# Single substitutions in a nanobody against a bacterial amidase domain

The site studied here sets two demands at once. Nonpolar side chains on the target's helices need greasy partners that exclude water, while lysines, arginines and acids among and around them penalize any partner that buries them without an answering charge or hydrogen bond. A binder must therefore cover a surface on which the right chemistry changes from one residue to the next.

The target is an N-acetylmuramoyl-L-alanine amidase domain-containing protein from Bacteria; amidases of this kind cut the link between sugar and peptide in the bacterial cell wall. The binder is a nanobody, numbered sequentially along the chain shown rather than by an antibody scheme. All structures and all binding outcomes below are computed, not measured.

Target sequence: MRKINKIIVHCSDSDIEAHQDISVIDYWHRERGFAMVGYHYFITWDGTIQKGRDLERVGAHCVGQNADSIGICLGGRHKFTKVQFTTLKALLFDLITRFNLRTTDVYPHNHFDKNKTCPNFDLDKI

Starting nanobody: QVQLQESGGGLVQAGGSLRLSCAASGNTSGLYLMGWYRQAPGKEREFVAAINIRGKTYYADSVKGRFTISRDNAKNTVYLQMNSLKPEDTAVYYCASLTSDYWGQGTQVTVSS

This is the structural model for those sequences.
Amino acid sequence: MRKINKIIVHCSDSDIEAHQDISVIDYWHRERGFAMVGYHYFITWDGTIQKGRDLERVGAHCVGQNADSIGICLGGRHKFTKVQFTTLKALLFDLITRFNLRTTDVYPHNHFDKNKTCPNFDLDKI
Amino acid sequence: QVQLQESGGGLVQAGGSLRLSCAASGNTSGLYLMGWYRQAPGKEREFVAAINIRGKTYYADSVKGRFTISRDNAKNTVYLQMNSLKPEDTAVYYCASLTSDYWGQGTQVTVSS
């Protein structure tokens, strides 16, 4: 198992209902030249957690940070549901416990990429 | 590979109670975050409740105070105790492993007024 030091939270940058499916993200990422979806988890508007890359695999979701991180993406741009945040918190607590992380090891994507607003919600307020 | 099997669904009068069970079999060592979703006819599937391996619980607002999720790790079974049932709770209820893409086939819950 690779060393996990942090969790990075993203959004899909789309409020289109048909895009609430990791298979769409997978298609977009393959079209950009990735081998598969770059996230480890995707959370749809109904709170479903869809599995992306196995946790053993390095992601492709944050330049310079992929080797030691888990990538979680919420479907949405400006529209997010309360159940997405409920299941995100459940997933984060599970991963923090499993990998002996601290809550301060969870970052929004724009922490590492100052030119973006991703994930378009405040992790501290959910 | 994991198989999830729900049971305990049925027809109940409004204000009544039901208890759903979800038995897991196969390689159950990775079932960290388990939960329930439901889908009514013509509606989108929605999250109901989740429980982690240490017993921490999460609920949708629509069921808080009425539903209780629990688990027995020795039996690899997750339960949903549903009290004060309303016609709006009528749906097919699905058990799921939230982190590993395993789903049960669903059990029908019908609440009559």
């Amino acid at each position: 198992m690779r060393k996990i030091n942090k969790i990075i939270v993203h959004c899909s940058d789309s409020d289109i209902e048909a895009h609430q499916d990791i298979s769409v993200i997978d298609y977009w990422h393959r079209e950009r030249g990735f081998a598969m979806v770059g996230y480890h988890y995707f959370i749809t508007w109904d709170g479903t957690i869809q599995k992306g890359r196995d946790l053993e695999r390095v992601g492709a979701h944050c330049v310079g940070q992929n080797a030691d991180s888990i990538g979680i993406c919420l479907g949405g741009r400006h529209k997010f549901t309360k159940v997405q945040f409920t299941t995100l918190k459940a997933l984060l607590f599970d991963l923090i416990t499993r990998f002996n992380l601290r809550t301060t090891d969870v970052y929004p994507h724009n922490h590492f990429d100052k030119n973006k607003t991703c994930p378009n919600f405040d992790l501290d307020k959910i | 590979q994991v198989q999830l099997q729900e049971s305990g669904g049925g027809l109940v009068q409004a204000g009544g109670s039901l208890r759903l069970s979800c038995a897991a079999s196969g390689n159950t060592s990775g079932l960290y975050l388990m939960g329930w979703y439901r889908q009514a006819p013509g509606k989108e599937r929605e999250f109901v409740a989740a429980i982690n391996i240490r017993g921490k619980t999460y609920y949708a607002d629509s069921v808080k105070g009425r539903f209780t999720i629990s688990r027995d790790n020795a039996k690899n079974t997750v339960y949903l105790q549903m009290n004060s049932l309303k016609p709006e709770d009528t749906a097919v209820y699905y058990c799921a492993s939230l982190t590993s893409d395993y789903w049960g086939q669903g059990t029908q819950v019908t609440v009559s007024s």

On the target, helices present Val83, Thr86, Ala90, Leu91 and Phe93 alongside the charged Lys89, Asp94 and Arg98, and neighboring strands add Tyr41, Thr48, Ile49 and Lys51. In the starting pose, the binder's framework residue Arg45 forms a salt bridge with the target's Asp46, and its Phe47 packs against Val83, Thr86 and Thr87. Each mutant below is compared with the parent, the best design so far.

## 1. Y32L

Here Y32L is examined, in CDR1 of the binder. The parent's Tyr32 lies against the target's Arg98. Predicted binding is greatly diminished by the substitution, and the parent is kept. The model gives no dependable placement for Leu32, so no new contact can be read. A likely reason is the loss of the aromatic ring, which suits a cationic arginine better than a small aliphatic chain does.

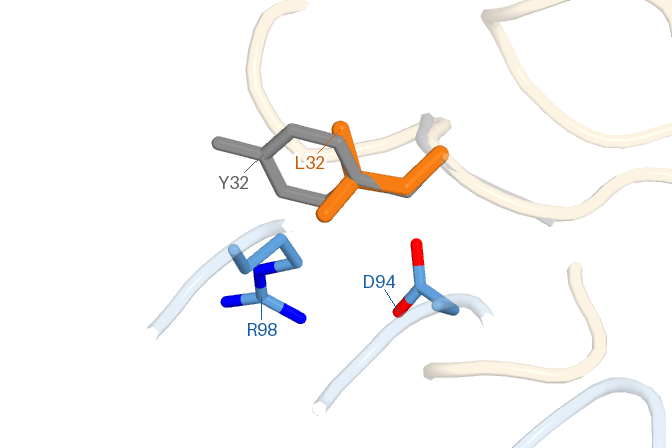
Y32L, with the variant laid onto the earlier pose, near target residues Asp94 and Arg98; the old side chain is gray, the new one orange and the target's residues blue. Only one of the repeated predictions is pictured each time, with dashes for its possible hydrogen bonds; the discussion ignores those that don't recur across predictions.

## 2. Y59H

The second mutant replaces Tyr59, at the end of CDR2, with histidine. Tyr59 only grazes the target's Thr86. Put simply, Y59H is predicted to make this binder stick to the target far less tightly, and the parent stays. His59 has no reliably modelled position. So slight a contact in the parent does not explain so large a loss.

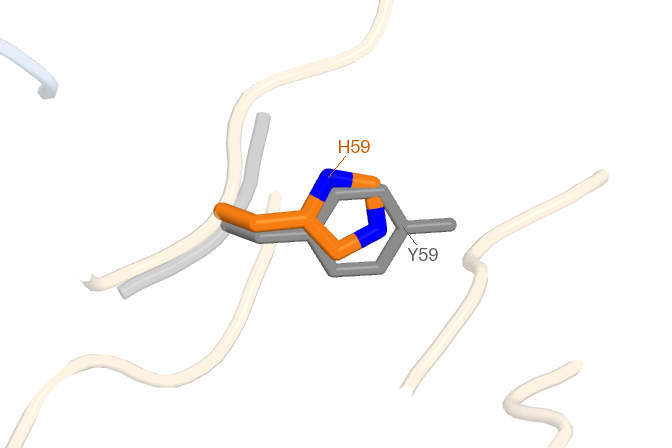
Y59H in close-up, with no target residue close enough to be drawn.

## 3. T99M

In CDR3, the binder's Thr99 rests against the target's Tyr41. When T99M is introduced into the parent, predicted binding is severely weakened, and Thr99 is retained. The contacts of Met99 remain unresolved. The substitution exchanges a small, polar side chain for a longer, nonpolar one, which may not fit the space beside Tyr41.

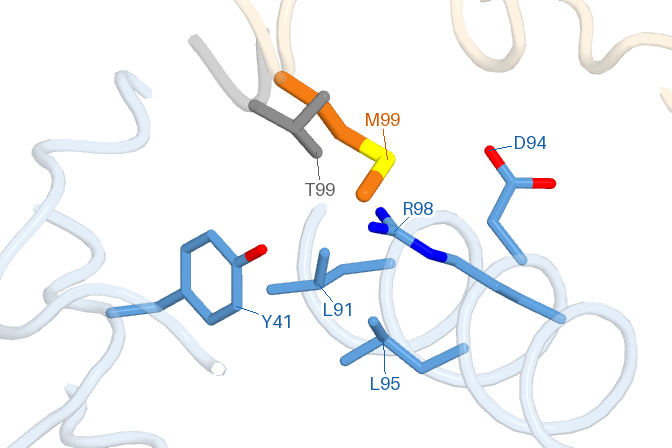
T99M among target residues Tyr41, Leu91, Asp94, Leu95 and Arg98.

## 4. R54P

Arg54, in CDR2, packs against the target's Thr97, and this mutant puts proline in its place. Due to R54P, the interaction is badly undermined in the prediction, so the parent is unchanged. No trustworthy pose emerges for Pro54. Proline lacks arginine's long, charged side chain, so losing that reach toward Thr97 is a plausible cause.

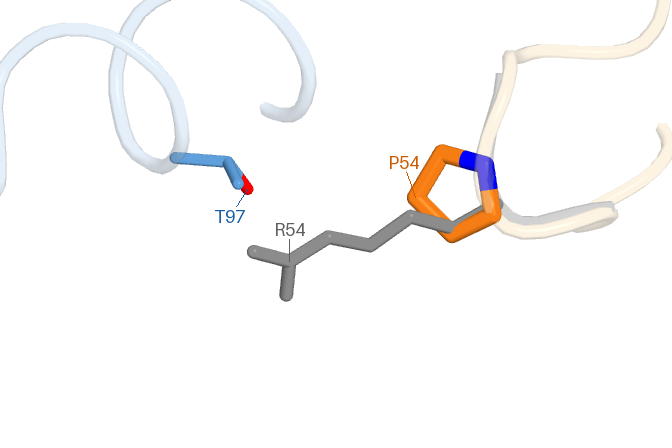
R54P, with the variant laid onto the earlier pose, near target residue Thr97.

## 5. N52L

Here N52L is examined. Asn52, also in CDR2, makes only marginal contact with the target's Phe93. Predicted binding is greatly diminished by the substitution, which is not carried forward. The model cannot settle where Leu52 goes. Leucine gives up the hydrogen-bonding capacity of asparagine, but the parent's contacts show no such bond and leave the loss unexplained.

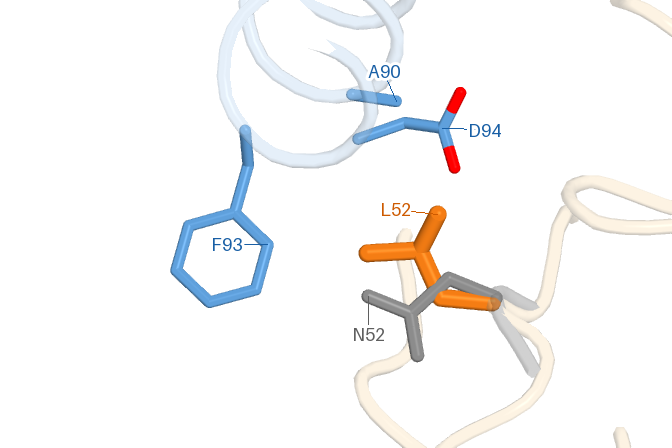
N52L, with the variant laid onto the earlier pose, near target residues Ala90, Phe93 and Asp94.

## 6. L33M

Leu33, in CDR1, packs against the target's Ala90, and the substitution lengthens it to methionine. Put simply, L33M is predicted to make this binder stick to the target far less tightly, and the parent keeps Leu33. Met33 cannot be placed with confidence. Both side chains are nonpolar, so shape is a likelier cause than greasiness.

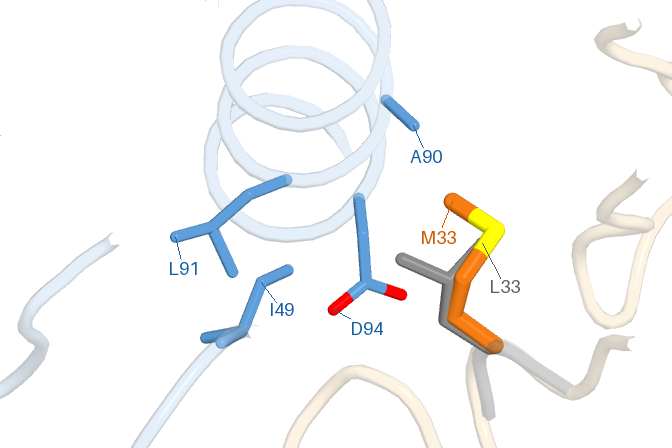
L33M, with the variant laid onto the earlier pose, near target residues Ile49, Ala90, Leu91 and Asp94.

## 7. S100E

Ser100, in CDR3, has no lasting contact with the target. When S100E is introduced into the parent, predicted binding is improved, and the mutant becomes the new parent. Glu100 forms a salt bridge with the target's Lys51. The likely reason is simple: a negative side chain now answers a positive one that serine left unpaired.

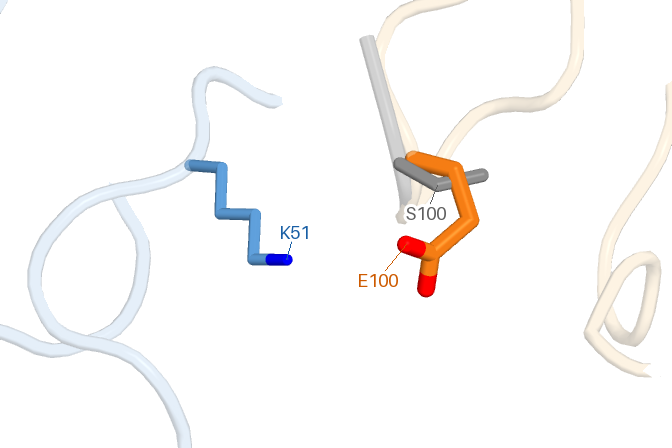
S100E near target residue Lys51.

## 8. K56R

With Glu100 in place, attention returns to CDR2, where Lys56 packs against the target's Phe93. Due to K56R, the interaction is essentially undisturbed in the prediction, and the parent keeps its lysine. Arg56 packs against the same phenylalanine. Both residues are long and positively charged, which probably makes them interchangeable here.

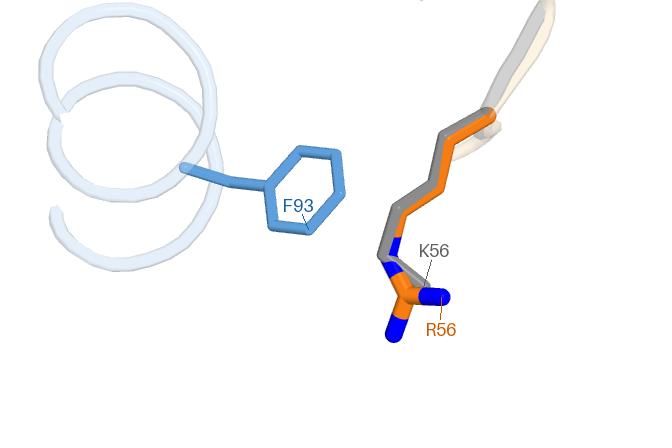
K56R near target residue Phe93.

## 9. E100G

Here E100G is examined, removing the side chain that holds the salt bridge to the target's Lys51. Predicted binding is diminished by it, and Glu100 stays in the parent. Gly100 merely brushes Lys51. Elsewhere, the binder's Trp103 gains packing on Thr48 while Thr99 loses its contact with Tyr41. The loss of the charge pair is a likely cause, though these other shifts may contribute.

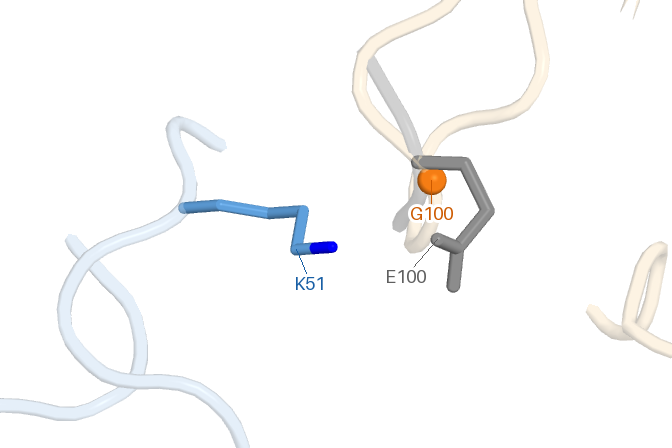
E100G near target residue Lys51.

## 10. L98M

Leu98, in CDR3, packs against the target's Ile49, and the substitution offers methionine instead. Put simply, L98M is predicted to make this binder stick to the target more tightly, and the parent now carries both Glu100 and Met98. Met98 still covers Ile49. The binder's Trp103 gains packing on Thr48, while Phe47 gives up Thr87. A longer, flexible nonpolar chain may suit Ile49 better, but the contacts settle this only in part.

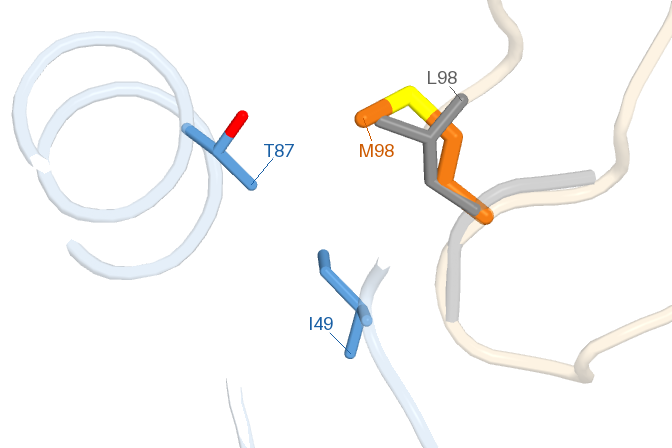
L98M near target residues Ile49 and Thr87.

## 11. K56R

The exchange at position 56 is now repeated beside Met98. Lys56 again lies on the target's Phe93. When K56R is introduced into the parent, predicted binding is left essentially unchanged, and lysine remains. Arg56 preserves the packing on Phe93, in keeping with the earlier inference that either long cation serves.

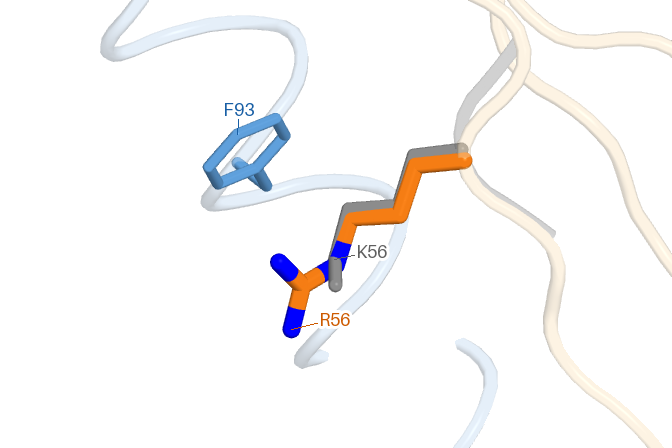
K56R, in the parent carrying Met98, near target residue Phe93.

## 12. T99D

Thr99 packs against the target's Tyr41, and this mutant gives it a negative charge. Due to T99D, the interaction is severely undermined in the prediction, and the parent is retained. Asp99 sits close to the target's Asp94. Two like charges repel, which probably accounts for much of the loss.

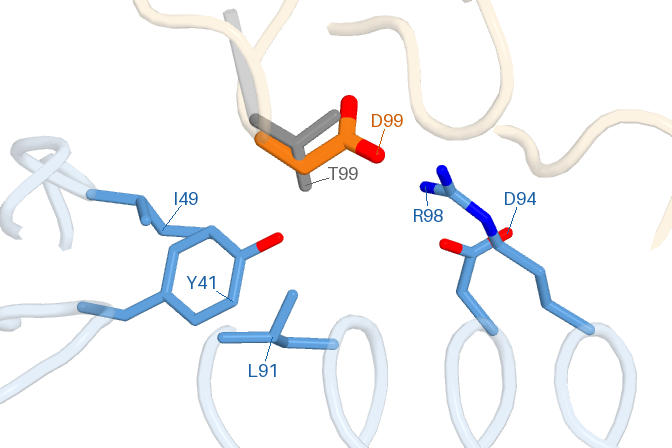
T99D among target residues Tyr41, Ile49, Leu91, Asp94 and Arg98.

## 13. L33I

Here L33I is examined, an exchange of one branched aliphatic side chain for another of equal size. Leu33 packs against the target's Ala90. Predicted binding is diminished by the substitution, which is not kept. Ile33 packs on Leu91 and Asp94 instead. The backbone hydrogen bond between the binder's Phe47 and the target's Asp46 disappears, as does Trp103's packing on Thr48. The different branching may be enough to disturb the fit.

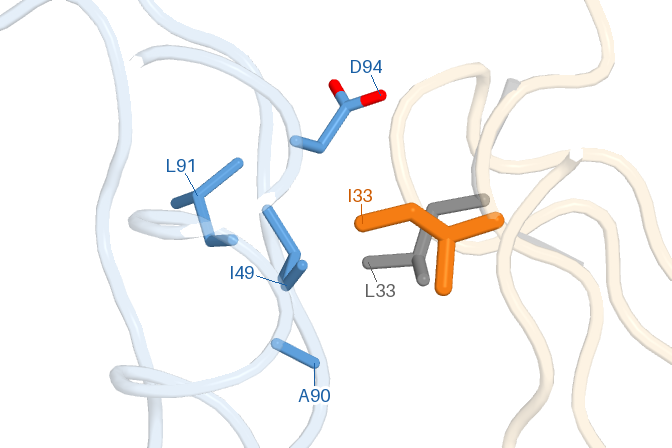
L33I among target residues Ile49, Ala90, Leu91 and Asp94.

## 14. T99I

Position 99 now receives isoleucine in place of the threonine that packs on the target's Tyr41. Put simply, T99I is predicted to make this binder stick to the target far less tightly, so Thr99 persists. The position of Ile99 is too uncertain to interpret. As with methionine, a bulkier, nonpolar side chain replaces a small polar one, a plausible reason for the loss.

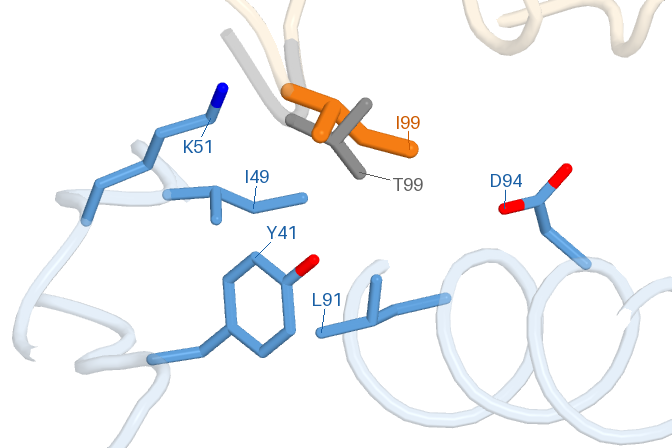
T99I among target residues Tyr41, Ile49, Lys51, Leu91 and Asp94.

## 15. Y32Q

Tyr32 packs against the target's Arg98, and the substitution replaces it with glutamine, polar but not aromatic. When Y32Q is introduced into the parent, predicted binding is weakened, and tyrosine is kept. Gln32 still lies against Arg98, so contact alone is not sufficient. The missing aromatic ring is again the likeliest reason.

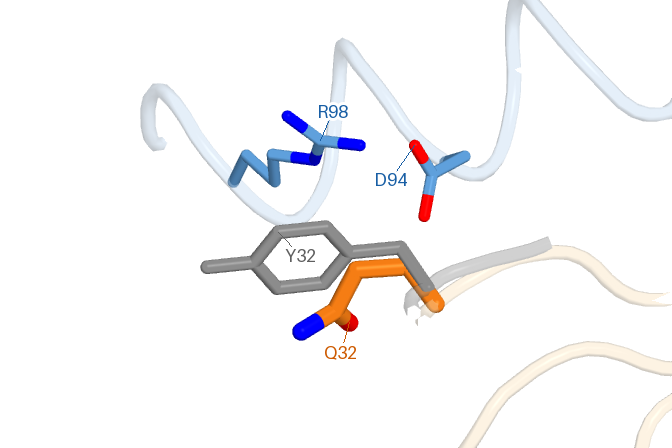
Y32Q near target residues Asp94 and Arg98.

## 16. L33F

This mutant places an aromatic ring at position 33, where leucine packs on the target's Ala90. Due to L33F, the interaction is severely undermined in the prediction, and Leu33 stays. No contact can be assigned to Phe33 with confidence. The larger, rigid ring is probably too bulky for the space that leucine fills.

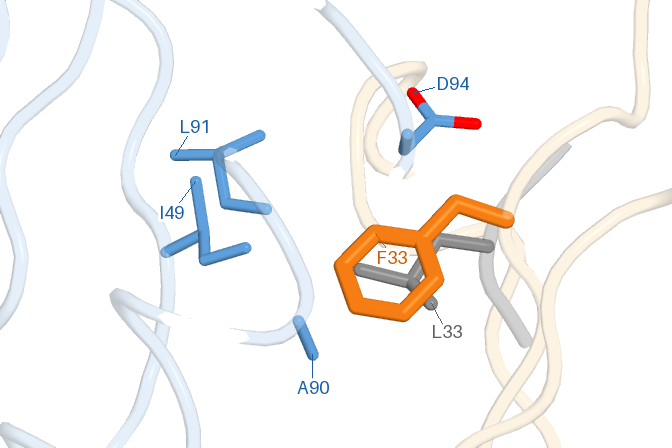
L33F among target residues Ile49, Ala90, Leu91 and Asp94.

## 17. M98V

Here M98V is examined, shortening the side chain that packs on the target's Ile49. Predicted binding is greatly diminished by it, and the parent keeps Met98. Val98 finds no well-defined place in the model. Valine is nonpolar too, but shorter than either methionine or the original leucine, so insufficient reach is a reasonable inference.

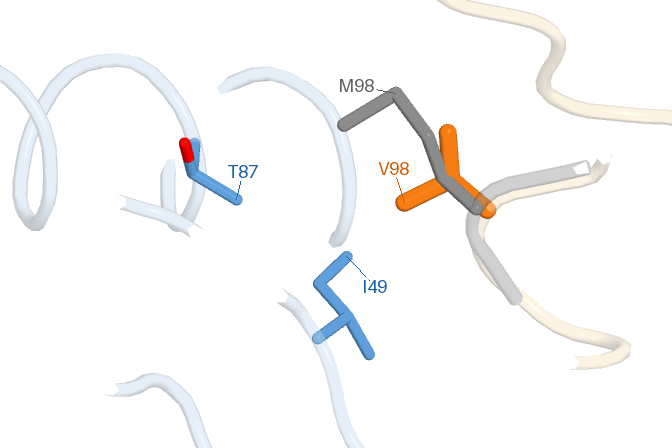
M98V near target residues Ile49 and Thr87.

## 18. D101G

Asp101, in CDR3, skims the target's Ile49, Gln50 and Lys51 without settling on any of them. Put simply, D101G is predicted to make this binder stick to the target more tightly, and the parent now carries Glu100, Met98 and Gly101. Gly101 has no lasting contact of its own. The contacts therefore do not explain the gain; a more flexible loop is possible but not shown.

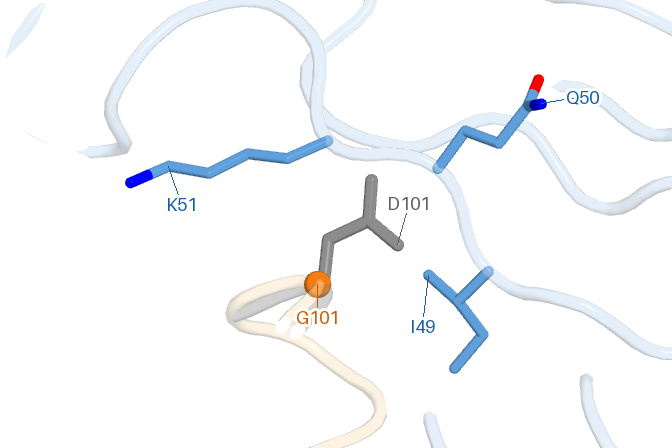
D101G near target residues Ile49, Gln50 and Lys51.

## 19. Y58L

Tyr58, in CDR2, packs against the target's Ala90, and leucine replaces it. When Y58L is introduced into the parent, predicted binding is improved, and the substitution is carried forward. Leu58 packs on Lys89, Ala90 and Phe93, and the whole pose shifts. The binder's Leu33 gains contact with Asp94. Tyr37 leaves Gly47 and Thr48, including its hydrogen bond to the Gly47 backbone, to pack on Val83 and hydrogen-bond with Thr87. An aliphatic side chain plausibly suits the nonpolar Ala90 and Phe93, though the shift may matter as much.

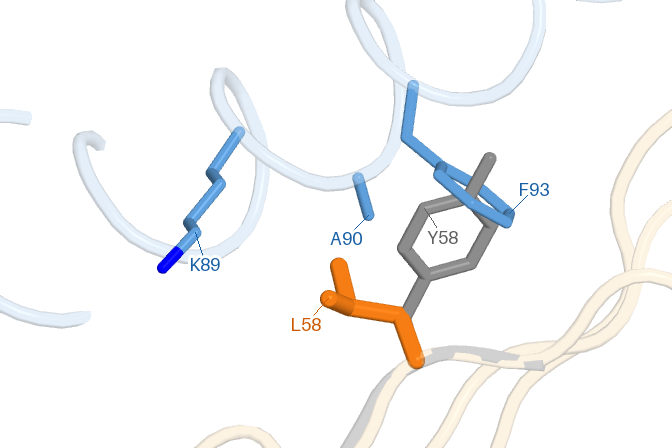
Y58L, with the old binder laid onto the new pose, near target residues Lys89, Ala90 and Phe93.

## The best design

This last mutant is the best design overall. It combines S100E, L98M, D101G and Y58L, and is predicted to bind far better than the starting nanobody.

Final nanobody: QVQLQESGGGLVQAGGSLRLSCAASGNTSGLYLMGWYRQAPGKEREFVAAINIRGKTLYADSVKGRFTISRDNAKNTVYLQMNSLKPEDTAVYYCASMTEGYWGQGTQVTVSS

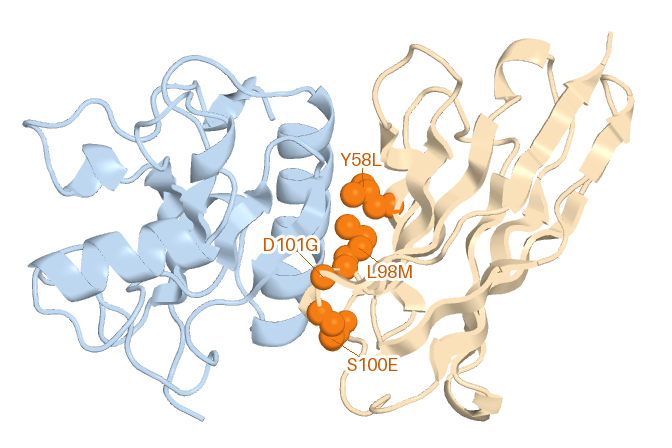
The whole final complex, with the target pale blue, the binder pale orange and the side chains that differ from the start shown as orange spheres.

## What this target wants from a binder

The predictions favor a binder that meets the helical surface with closely fitted nonpolar and aromatic side chains. Position 33 wants leucine against Ala90: methionine, isoleucine and phenylalanine all fare worse. Position 32 wants tyrosine over Arg98, since neither leucine nor glutamine replaces it. Leucine at 58 is favored over tyrosine, and position 56 accepts either lysine or arginine against Phe93.

Polar residues matter at the edges. In the final model, Asn52 and Arg54 both hydrogen-bond with Thr97, Arg54 to its backbone, which agrees with the losses on changing them to leucine and proline. Arg45, Phe47 and Trp103 also touch the target there, but no substitution tests them.

In CDR3, position 98 favors a long nonpolar chain, methionine above leucine, and valine is best avoided. Position 99 favors small, uncharged threonine; bulkier nonpolar residues and an acid near Asp94 are disfavored. Glutamate at 100 is preferred to serine or glycine, probably for its attraction to Lys51, although that salt bridge is not among the contacts of the final pose. Glycine at 101 and tyrosine at 59 are also favored, for reasons the contacts leave open.